The target is A3J41_02110, a small bacterial protein of the UPF0235 family. Its site spans several strands and their neighbouring loops, where lysines and an arginine lie among hydrophobic side chains.

Target sequence: MALIIDLKVVTQSGKSMLVLDKSGMLKCFVKAAPEDGKANREVIQIIADCCKISKKQVEIIQGLTSRKKRLVIETEMNYEQLLCKLNGGVQKKIF

Starting antibody Fv: VH: EVQLVESGGGLVQPGGSLRLSCAASGFTDDYSEQHWVRKAPGKGLEWVARILPGFGATRYADSVKGRFTISADTSKNTAYLQMNSLRAEDTAVYYCSREEDTWETENYYWGQGTLVTVSS VL: DIQMTQSPSSLSASVGDRVTITCRASQDIGDGLAWYQEKPGKAPKLLIYSATSLKSGVPSRFSGSRSGTDFTLTISSLQPEDFATYYCQQDYDSSWTFGQGTKVEIK

Predicted structure:
């Protein structure tokens, strides 16, 4: 069983969290810089924590060096269930 | 319609200060990066600073660290660049740029620029 | 810092010519590269994003390509309105860097 998601990574943000933007884009805010795989490892950790699964069950399948990434998640949750878990992200009205 | 409008440029003496403004309208996303970029006479484009409004996370080019401060007022849809201890080499047209993208596209919008002249 | 080495710094060409401009990144930046056109007194205009994607409203004679850390902007048949300065820009890191620019002049 696999859930496929698309998200945009925002590096050097001072935060480590997954947020649903009002535009409908899933954004992953990481503290890491983009190089040396650090951002990718933080993204995987955030998703694994959100889904309560092992990092081994999360894989970036597209966009390893791109801000827009596609991930496969070994989970029984669907996308709507994942979105319901997103309840503590900073949502701020864009000026 | 998406629009960015810079203001606050002018003539200033070395060591002086200016505050630039970038008023944004028409954007539909919440978490867009705001940037300042400058173009000095006879030179290419140079990135200056970035902010994530709301988070307050900032980044600066080495050439301006300690002298310039980027900030944002989300209630006014406006980003600012406070420029202190200005030098002749800071003379440039200053542009603000803002990212807005969708799943299908990636867009960078630019204002028209505001001229800063640092001269005795 | 990610350095963008752009070449040539200038070129002369005639209407109808095929023009090629290159940028090399100092490290792997994936597809995190954009191409801009700049004309005097005007803000930079985005042509290509994500290395190869043509921005809506940009003529199809513009194209971008990538091979590893080498990126290319191609104008397949130069038009009179294409005489301008072109910049590559990495947006892989939020601390953007630009190539030094390529001035395309009429021969």
């Amino acid at each position: 069983m696999a859930l496929i998601i698309d998200l945009k990574v925002v590096t050097q943000s001072g935060k480590s969290m997954l947020v649903l933007d009002k535009s409908g884009m899933l954004k992953c805010f990481v503290k890491a810089a983009p190089e040396d795989g650090k951002a990718n490892r933080e993204v995987i950790q955030i998703i694994a924590d959100c889904c309560k699964i092992s990092k081994k069950q999360v894989e970036i399948i597209q966009g390893l060096t791109s801000r827009k990434k596609r991930l496969v998640i070994e989970t029984e949750m669907n996308y709507e269930q994942l979105l319901c878990k997103l309840n503590g992200g900073v949502q701020k009205k864009i000026f | 319609e998406v629009q960015l409008v810079e203001s606050g440029g002018g003539l200033v003496q070395p060591g002086g200060s200016l505050r630039l403004s970038c008023a944004a309208s028409g954007f539909t996303d919440d978490y867009s990066e705001q940037h300042w970029v400058r173009k000095a006479p006879g030179k290419g484009l140079e990135w200056v600073a970035r902010i994530l409004p709301g988070f307050g996370a900032t980044r600066y080019a080495d050439s301006v660290k300690g002298r310039f401060t980027i900030s944002a007022d989300t209630s006014k849809n406006t980003a600012y660049l406070q420029m202190n201890s200005l030098r002749a080499e800071d003379t440039a047209v200053y542009y603000c740029s803002r990212e807005e993208d969708t799943w299908e596209t990636e867009n960078y919008y630019w204002g028209q620029g505001t001229l800063v002249t640092v001269s005795s | 810092d990610i350095q963008m080495t752009q070449s040539p710094s200038s070129l002369s060409a005639s209407v109808g010519d095929r023009v090629t401009i290159t940028c090399r990144a100092s490290q792997d930046i994936g597809d995190g590269l954009a191409w801009y056109q700049e004309k005097p007194g005007k803000a930079p205009k985005l042509l290509i994003y994500s290395a190869t994607s043509l921005k809506s409203g940009v003529p199809s004679r513009f194209s971008g390509s990538r091979s590893g850390t080498d990126f290319t902007l191609t104008i397949s048949s130069l038009q009179p309105e294409d005489f301008a300065t072109y910049y590559c820009q990495q947006d892989y890191d939020s601390s953007w860097t630009f190539g030094q620019g390529t001035k395309v002049e009429i021969k």

Numbering runs sequentially along each chain, and antibody residues are marked heavy or light. All structures and binding outcomes here are computed, with no experiment behind them. Each trial is made from, and compared with, the best design so far, called the reference.

Trial 1 changes heavy aspartate 30 to glutamate, heavy leucine 52 to lysine, heavy aspartate 101 to leucine and light tyrosine 92 to lysine. In the reference these contact, respectively, target Asp21 and Lys22, Val10 and Ser13, Lys8 and Lys68, and Pro34. The model expects binding to fall sharply and cannot place the variant reliably. Adding two lysines against a basic site may hurt, but no one replacement can be blamed.

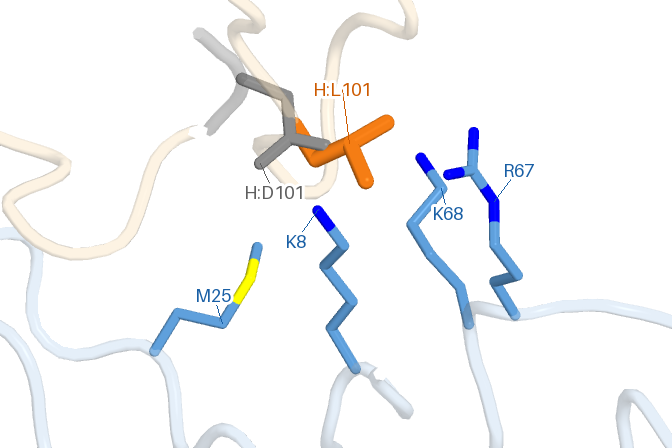
Heavy aspartate 101 to leucine near target Lys8, Met25, Arg67 and Lys68, with the old side chain gray, the new one orange and target residues blue. Only one of the repeated predictions is pictured each time, with dashes for its possible hydrogen bonds; the description keeps to bonds found in a majority of the models.

Trial 2 changes heavy aspartate 30 to glutamine. The aspartate hydrogen-bonds to the backbone of target Lys22 and lies near the like-charged target Asp21. Under this replacement, predicted binding is worse, and the pose is uncertain. A short side chain may suit that hydrogen bond well enough to outweigh the repulsion.

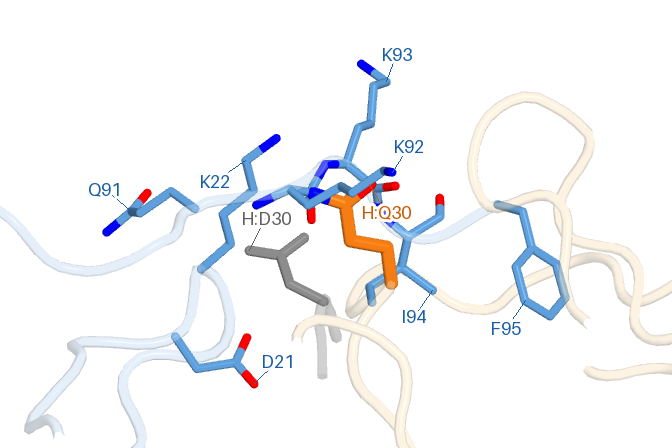
Heavy aspartate 30 to glutamine, laid onto the reference pose near target Asp21 and Lys22.

Trial 3 changes heavy serine 32 to tyrosine, heavy glutamate 99 to aspartate, heavy glutamate 106 to arginine and light aspartate 31 to leucine. Both glutamates form salt bridges with target Arg67, and heavy Glu99 also reaches target Lys8; the other two residues only graze the target. Set against the reference, the variant is predicted to bind far more weakly, with no dependable pose. An arginine facing target Arg67 is a plausible culprit, though it is not tested alone.

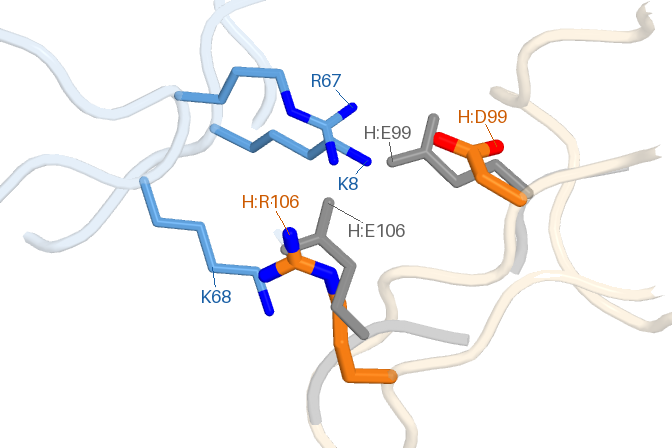
Heavy glutamate 106 to arginine and glutamate 99 to aspartate, laid onto the reference pose near target Lys8, Arg67 and Lys68.

Trial 4 changes heavy tyrosine 31 to glycine. The tyrosine rests against target Val19, Asp21, Lys27 and Phe29. The model expects binding to drop steeply and settles on no clear pose. Glycine probably leaves this patch without a partner and loosens the loop.

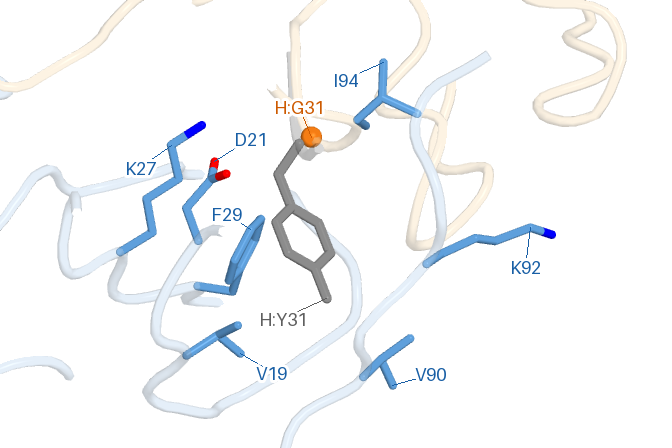
Heavy tyrosine 31 to glycine, laid onto the reference pose near target Val19, Asp21, Lys27 and Phe29.

Trial 5 changes that same heavy tyrosine 31 to tryptophan, along with heavy arginine 50 to valine. The arginine hydrogen-bonds to the backbone of target Thr11 and Gln12. With this pair, predicted binding is much worse, and the placement is unreliable. Valine cannot supply those bonds, and the larger ring may not fit.

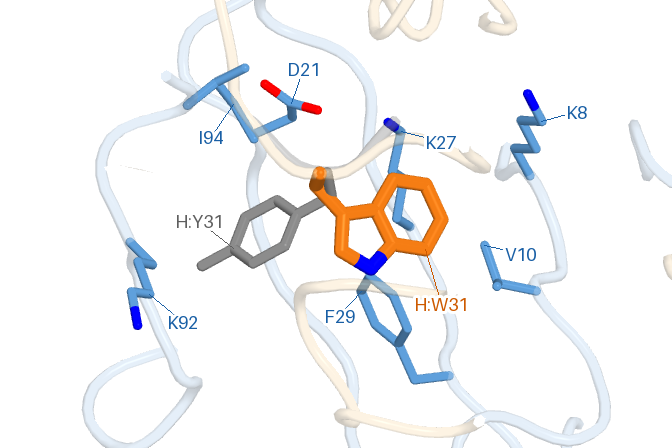
Heavy tyrosine 31 to tryptophan, laid onto the reference pose near target Asp21, Lys27 and Phe29.

Trial 6 combines heavy tyrosine 31 to tryptophan with heavy aspartate 29 to leucine, at a position close to target Asp21. Compared with the reference, modelled binding is far inferior, again without a trustworthy pose. Suspicion falls on the tryptophan shared with trial 5, although it never appears alone.

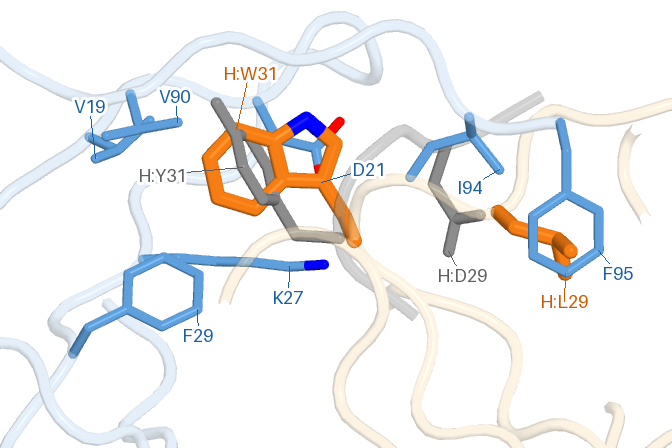
Heavy tyrosine 31 to tryptophan and aspartate 29 to leucine, laid onto the reference pose near target Val19, Asp21, Lys27 and Phe29.

Trial 7 changes heavy leucine 52 to isoleucine and heavy glycine 54 to lysine. The leucine lies against target Val10 and Ser13, while the glycine brushes target Lys92. The model expects binding to rise, and this becomes the reference. The isoleucine meets target Ser13 and Phe29, heavy Glu33 picks up target Val10, and the lysine finds no lasting partner. Better hydrophobic fit is a likely reason, but the two replacements cannot be separated.

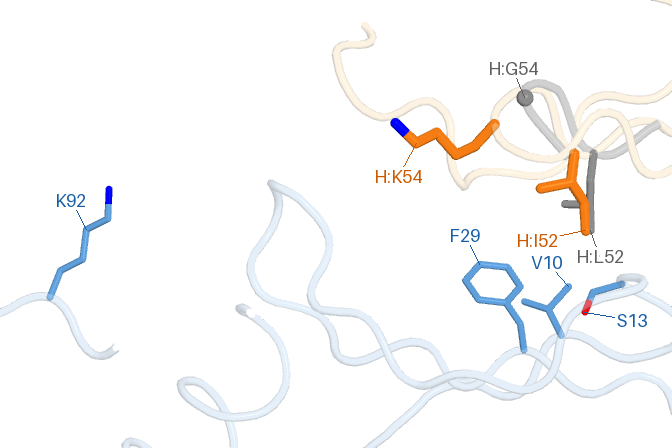
Heavy leucine 52 to isoleucine and glycine 54 to lysine, with target Val10, Ser13, Phe29 and Lys92.

Trial 8 changes heavy tyrosine 31 to aspartate, where the ring now lies on target Val19 and Phe29. Under this replacement, predicted binding is essentially unaffected, so the tyrosine stays. The aspartate touches target Phe29 and forms a salt bridge with target Lys27, at the price of approaching target Asp21. That bridge, which glycine could not offer, may compensate for the missing ring.

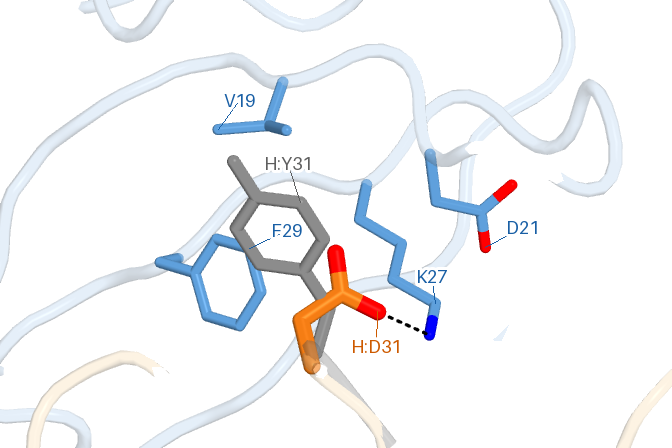
Heavy tyrosine 31 to aspartate, with target Val19, Asp21, Lys27 and Phe29.

Trial 9 changes heavy tyrosine 108 to isoleucine, at a residue that hydrogen-bonds to target Arg67. Beside the reference, the variant is about equal in predicted binding and is not adopted. The isoleucine makes no persistent contact, and heavy Glu106 also loses its bridge to target Arg67. The other acids around that arginine may suffice.

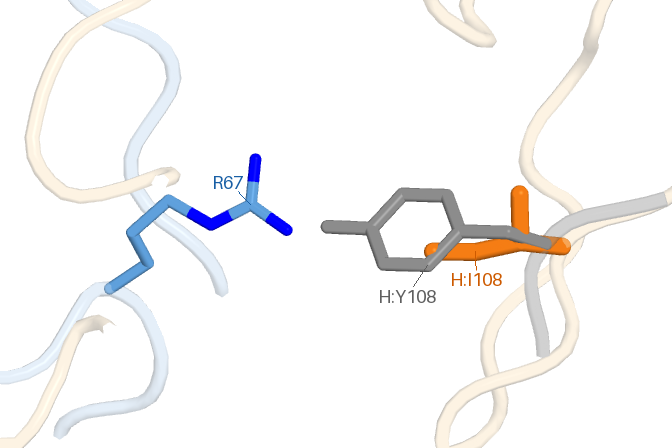
Heavy tyrosine 108 to isoleucine, with target Arg67.

Trial 10 changes heavy arginine 59 to isoleucine. The arginine lies along target Gln12. The model expects binding to fall a long way and offers no reliable pose. A long polar side chain may be needed to reach this loop, though one contact hardly explains so large a loss.

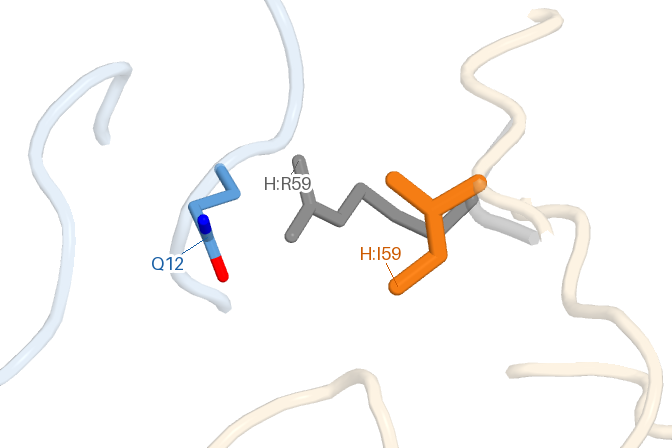
Heavy arginine 59 to isoleucine, laid onto the reference pose near target Gln12.

Trial 11 changes heavy alanine 57 to glycine, where the alanine sits against target Ser13. With glycine, predicted binding is better, and the variant becomes the reference. The contact with target Ser13 fades, while heavy Asp30 regains hydrogen bonds to target Asp21 and Lys22. Removing the methyl group may let the antibody settle more comfortably.

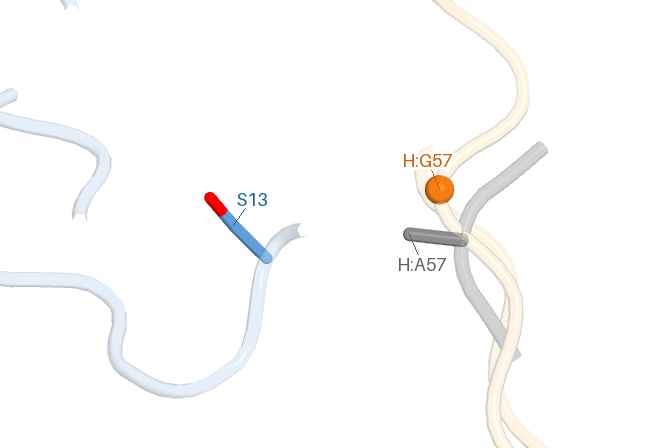
Heavy alanine 57 to glycine, with target Ser13.

Trial 12 changes heavy phenylalanine 55 to histidine and light tyrosine 92 to glutamate. The phenylalanine covers target Ser13, Lys15, Met17 and Phe29, and the tyrosine covers target Pro34 and Thr65. Against the reference, computed binding is far inferior, and the pose is unresolved. Both replacements put more polar groups on packing surfaces, and either could be responsible.

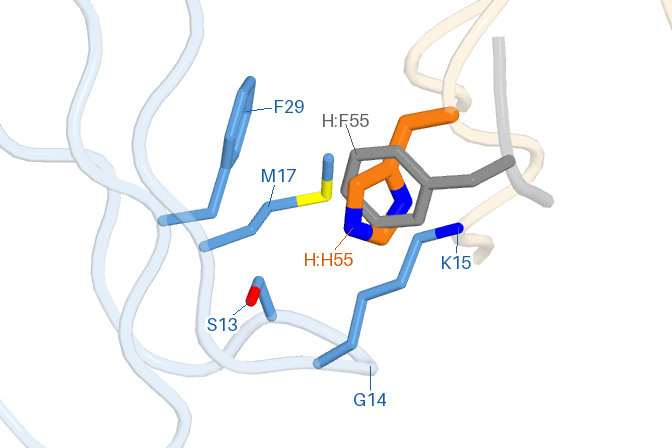
Heavy phenylalanine 55 to histidine, with target Ser13, Lys15, Met17 and Phe29.

Trial 13 changes light glycine 30 to alanine, at a position just skimming target Thr65. The model expects binding to fall. The new methyl group packs against that threonine, but heavy Asp30 loses its hydrogen bonds to target Asp21 and Lys22. Added bulk at one edge may shift the opposite edge.

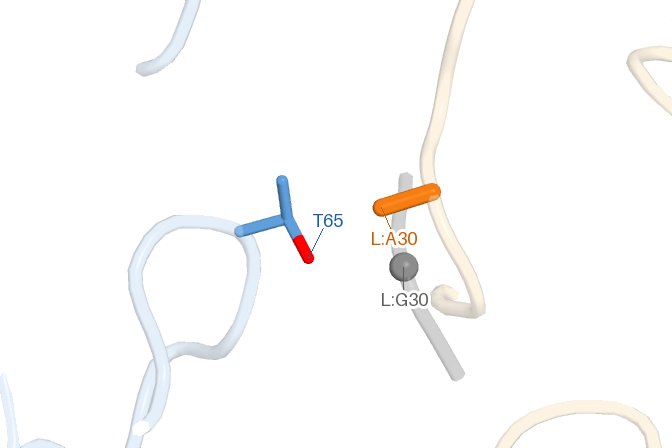
Light glycine 30 to alanine, with target Thr65.

Trial 14 changes heavy arginine 59 to tyrosine and light isoleucine 29 to glutamate. The arginine packs against and hydrogen-bonds to target Gln12; the isoleucine grazes target Thr65. Under these replacements, predicted binding is worse. The antibody docks differently, with the tyrosine on target Ser23. This fits an anchoring role for the arginine, though the glutamate may contribute.

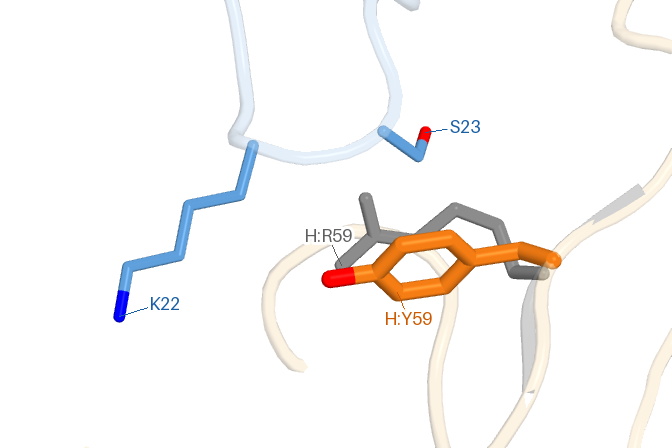
Heavy arginine 59 to tyrosine near target Lys22 and Ser23, with the reference antibody laid onto the new pose.

Trial 15 changes heavy aspartate 101 to asparagine. The aspartate forms a salt bridge with target Lys8 and rests on target Lys68. Compared with the reference, the variant is superior in predicted binding and takes its place. The asparagine makes only glancing contacts, but heavy Trp103 gains a backbone hydrogen bond to target Lys68, which may outweigh the lost bridge.

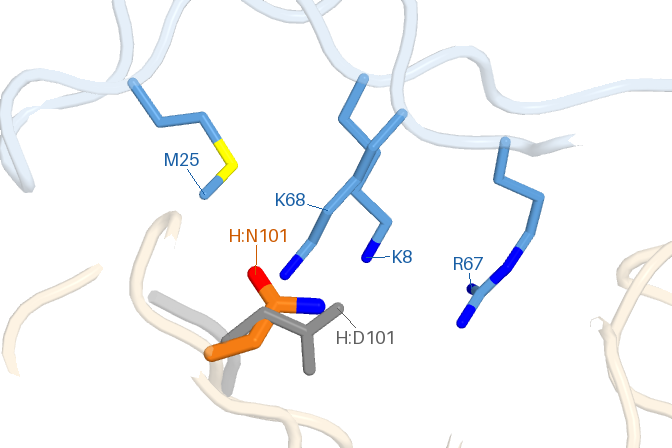
Heavy aspartate 101 to asparagine, with target Lys8, Met25, Arg67 and Lys68.

Trial 16 changes heavy glutamine 34 to leucine, heavy phenylalanine 55 to leucine, heavy asparagine 101 back to aspartate and light serine 94 to alanine. The phenylalanine covers the patch around target Phe29, the asparagine and serine touch the target lightly, and the glutamine has no steady contact. The model expects binding to rise, making this the reference. Heavy Leu55 keeps target Lys15 and Phe29, the bridge to target Lys8 returns, and light Ala94 packs against target Gln12 and hydrogen-bonds to it through its own backbone. Heavy Leu34 stays out of contact. These gains may add up, but none can be credited individually.

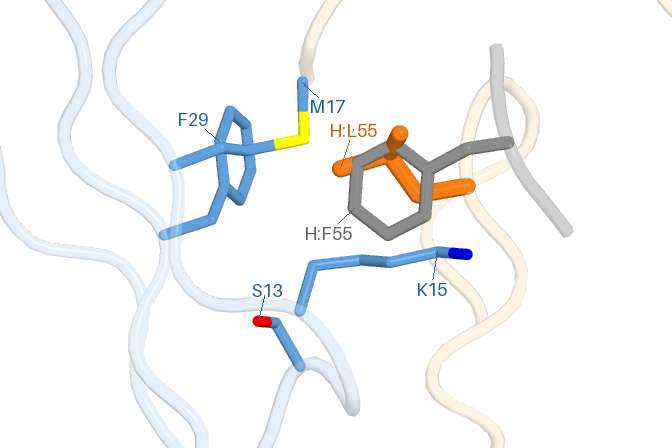
Heavy phenylalanine 55 to leucine, with target Ser13, Lys15, Met17 and Phe29.

That variant is the best overall, with a confidently modelled interface and predicted binding far better than at the start. It carries heavy Leu34, Ile52, Lys54, Leu55 and Gly57, and light Ala94.

Final design: VH: EVQLVESGGGLVQPGGSLRLSCAASGFTDDYSELHWVRKAPGKGLEWVARIIPKLGGTRYADSVKGRFTISADTSKNTAYLQMNSLRAEDTAVYYCSREEDTWETENYYWGQGTLVTVSS VL: DIQMTQSPSSLSASVGDRVTITCRASQDIGDGLAWYQEKPGKAPKLLIYSATSLKSGVPSRFSGSRSGTDFTLTISSLQPEDFATYYCQQDYDASWTFGQGTKVEIK

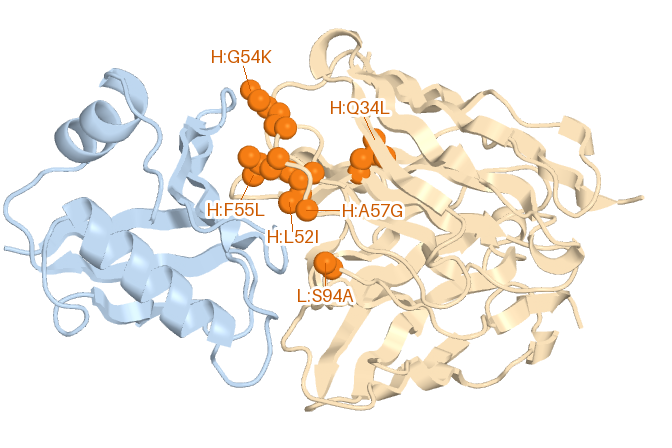
The final complex, target pale blue and antibody pale orange, with side chains that differ from the start as orange spheres.

The predictions favor acids around target Arg67 and Lys8, supplied by heavy Glu33, Glu99 and Glu106 and light Asp91; heavy 101 can take aspartate or asparagine. They favor hydrophobic side chains at heavy 52 and 55 against target Phe29, with tyrosine or aspartate at heavy 31. At the edges they favor heavy Asp30 beside target Lys22, and heavy Arg50 and Arg59 at target Gln12. Heavy Trp103 on target Met25 and light Tyr92 on target Pro34 complete the modelled interface, though neither is tested alone. The predictions argue against glycine at heavy 31, glutamine at heavy 30, isoleucine at heavy 59, and even a methyl group at heavy 57 or light 30. More tentatively, they discourage tryptophan at heavy 31, polar replacements on the packing surfaces, and positive charge facing target Arg67.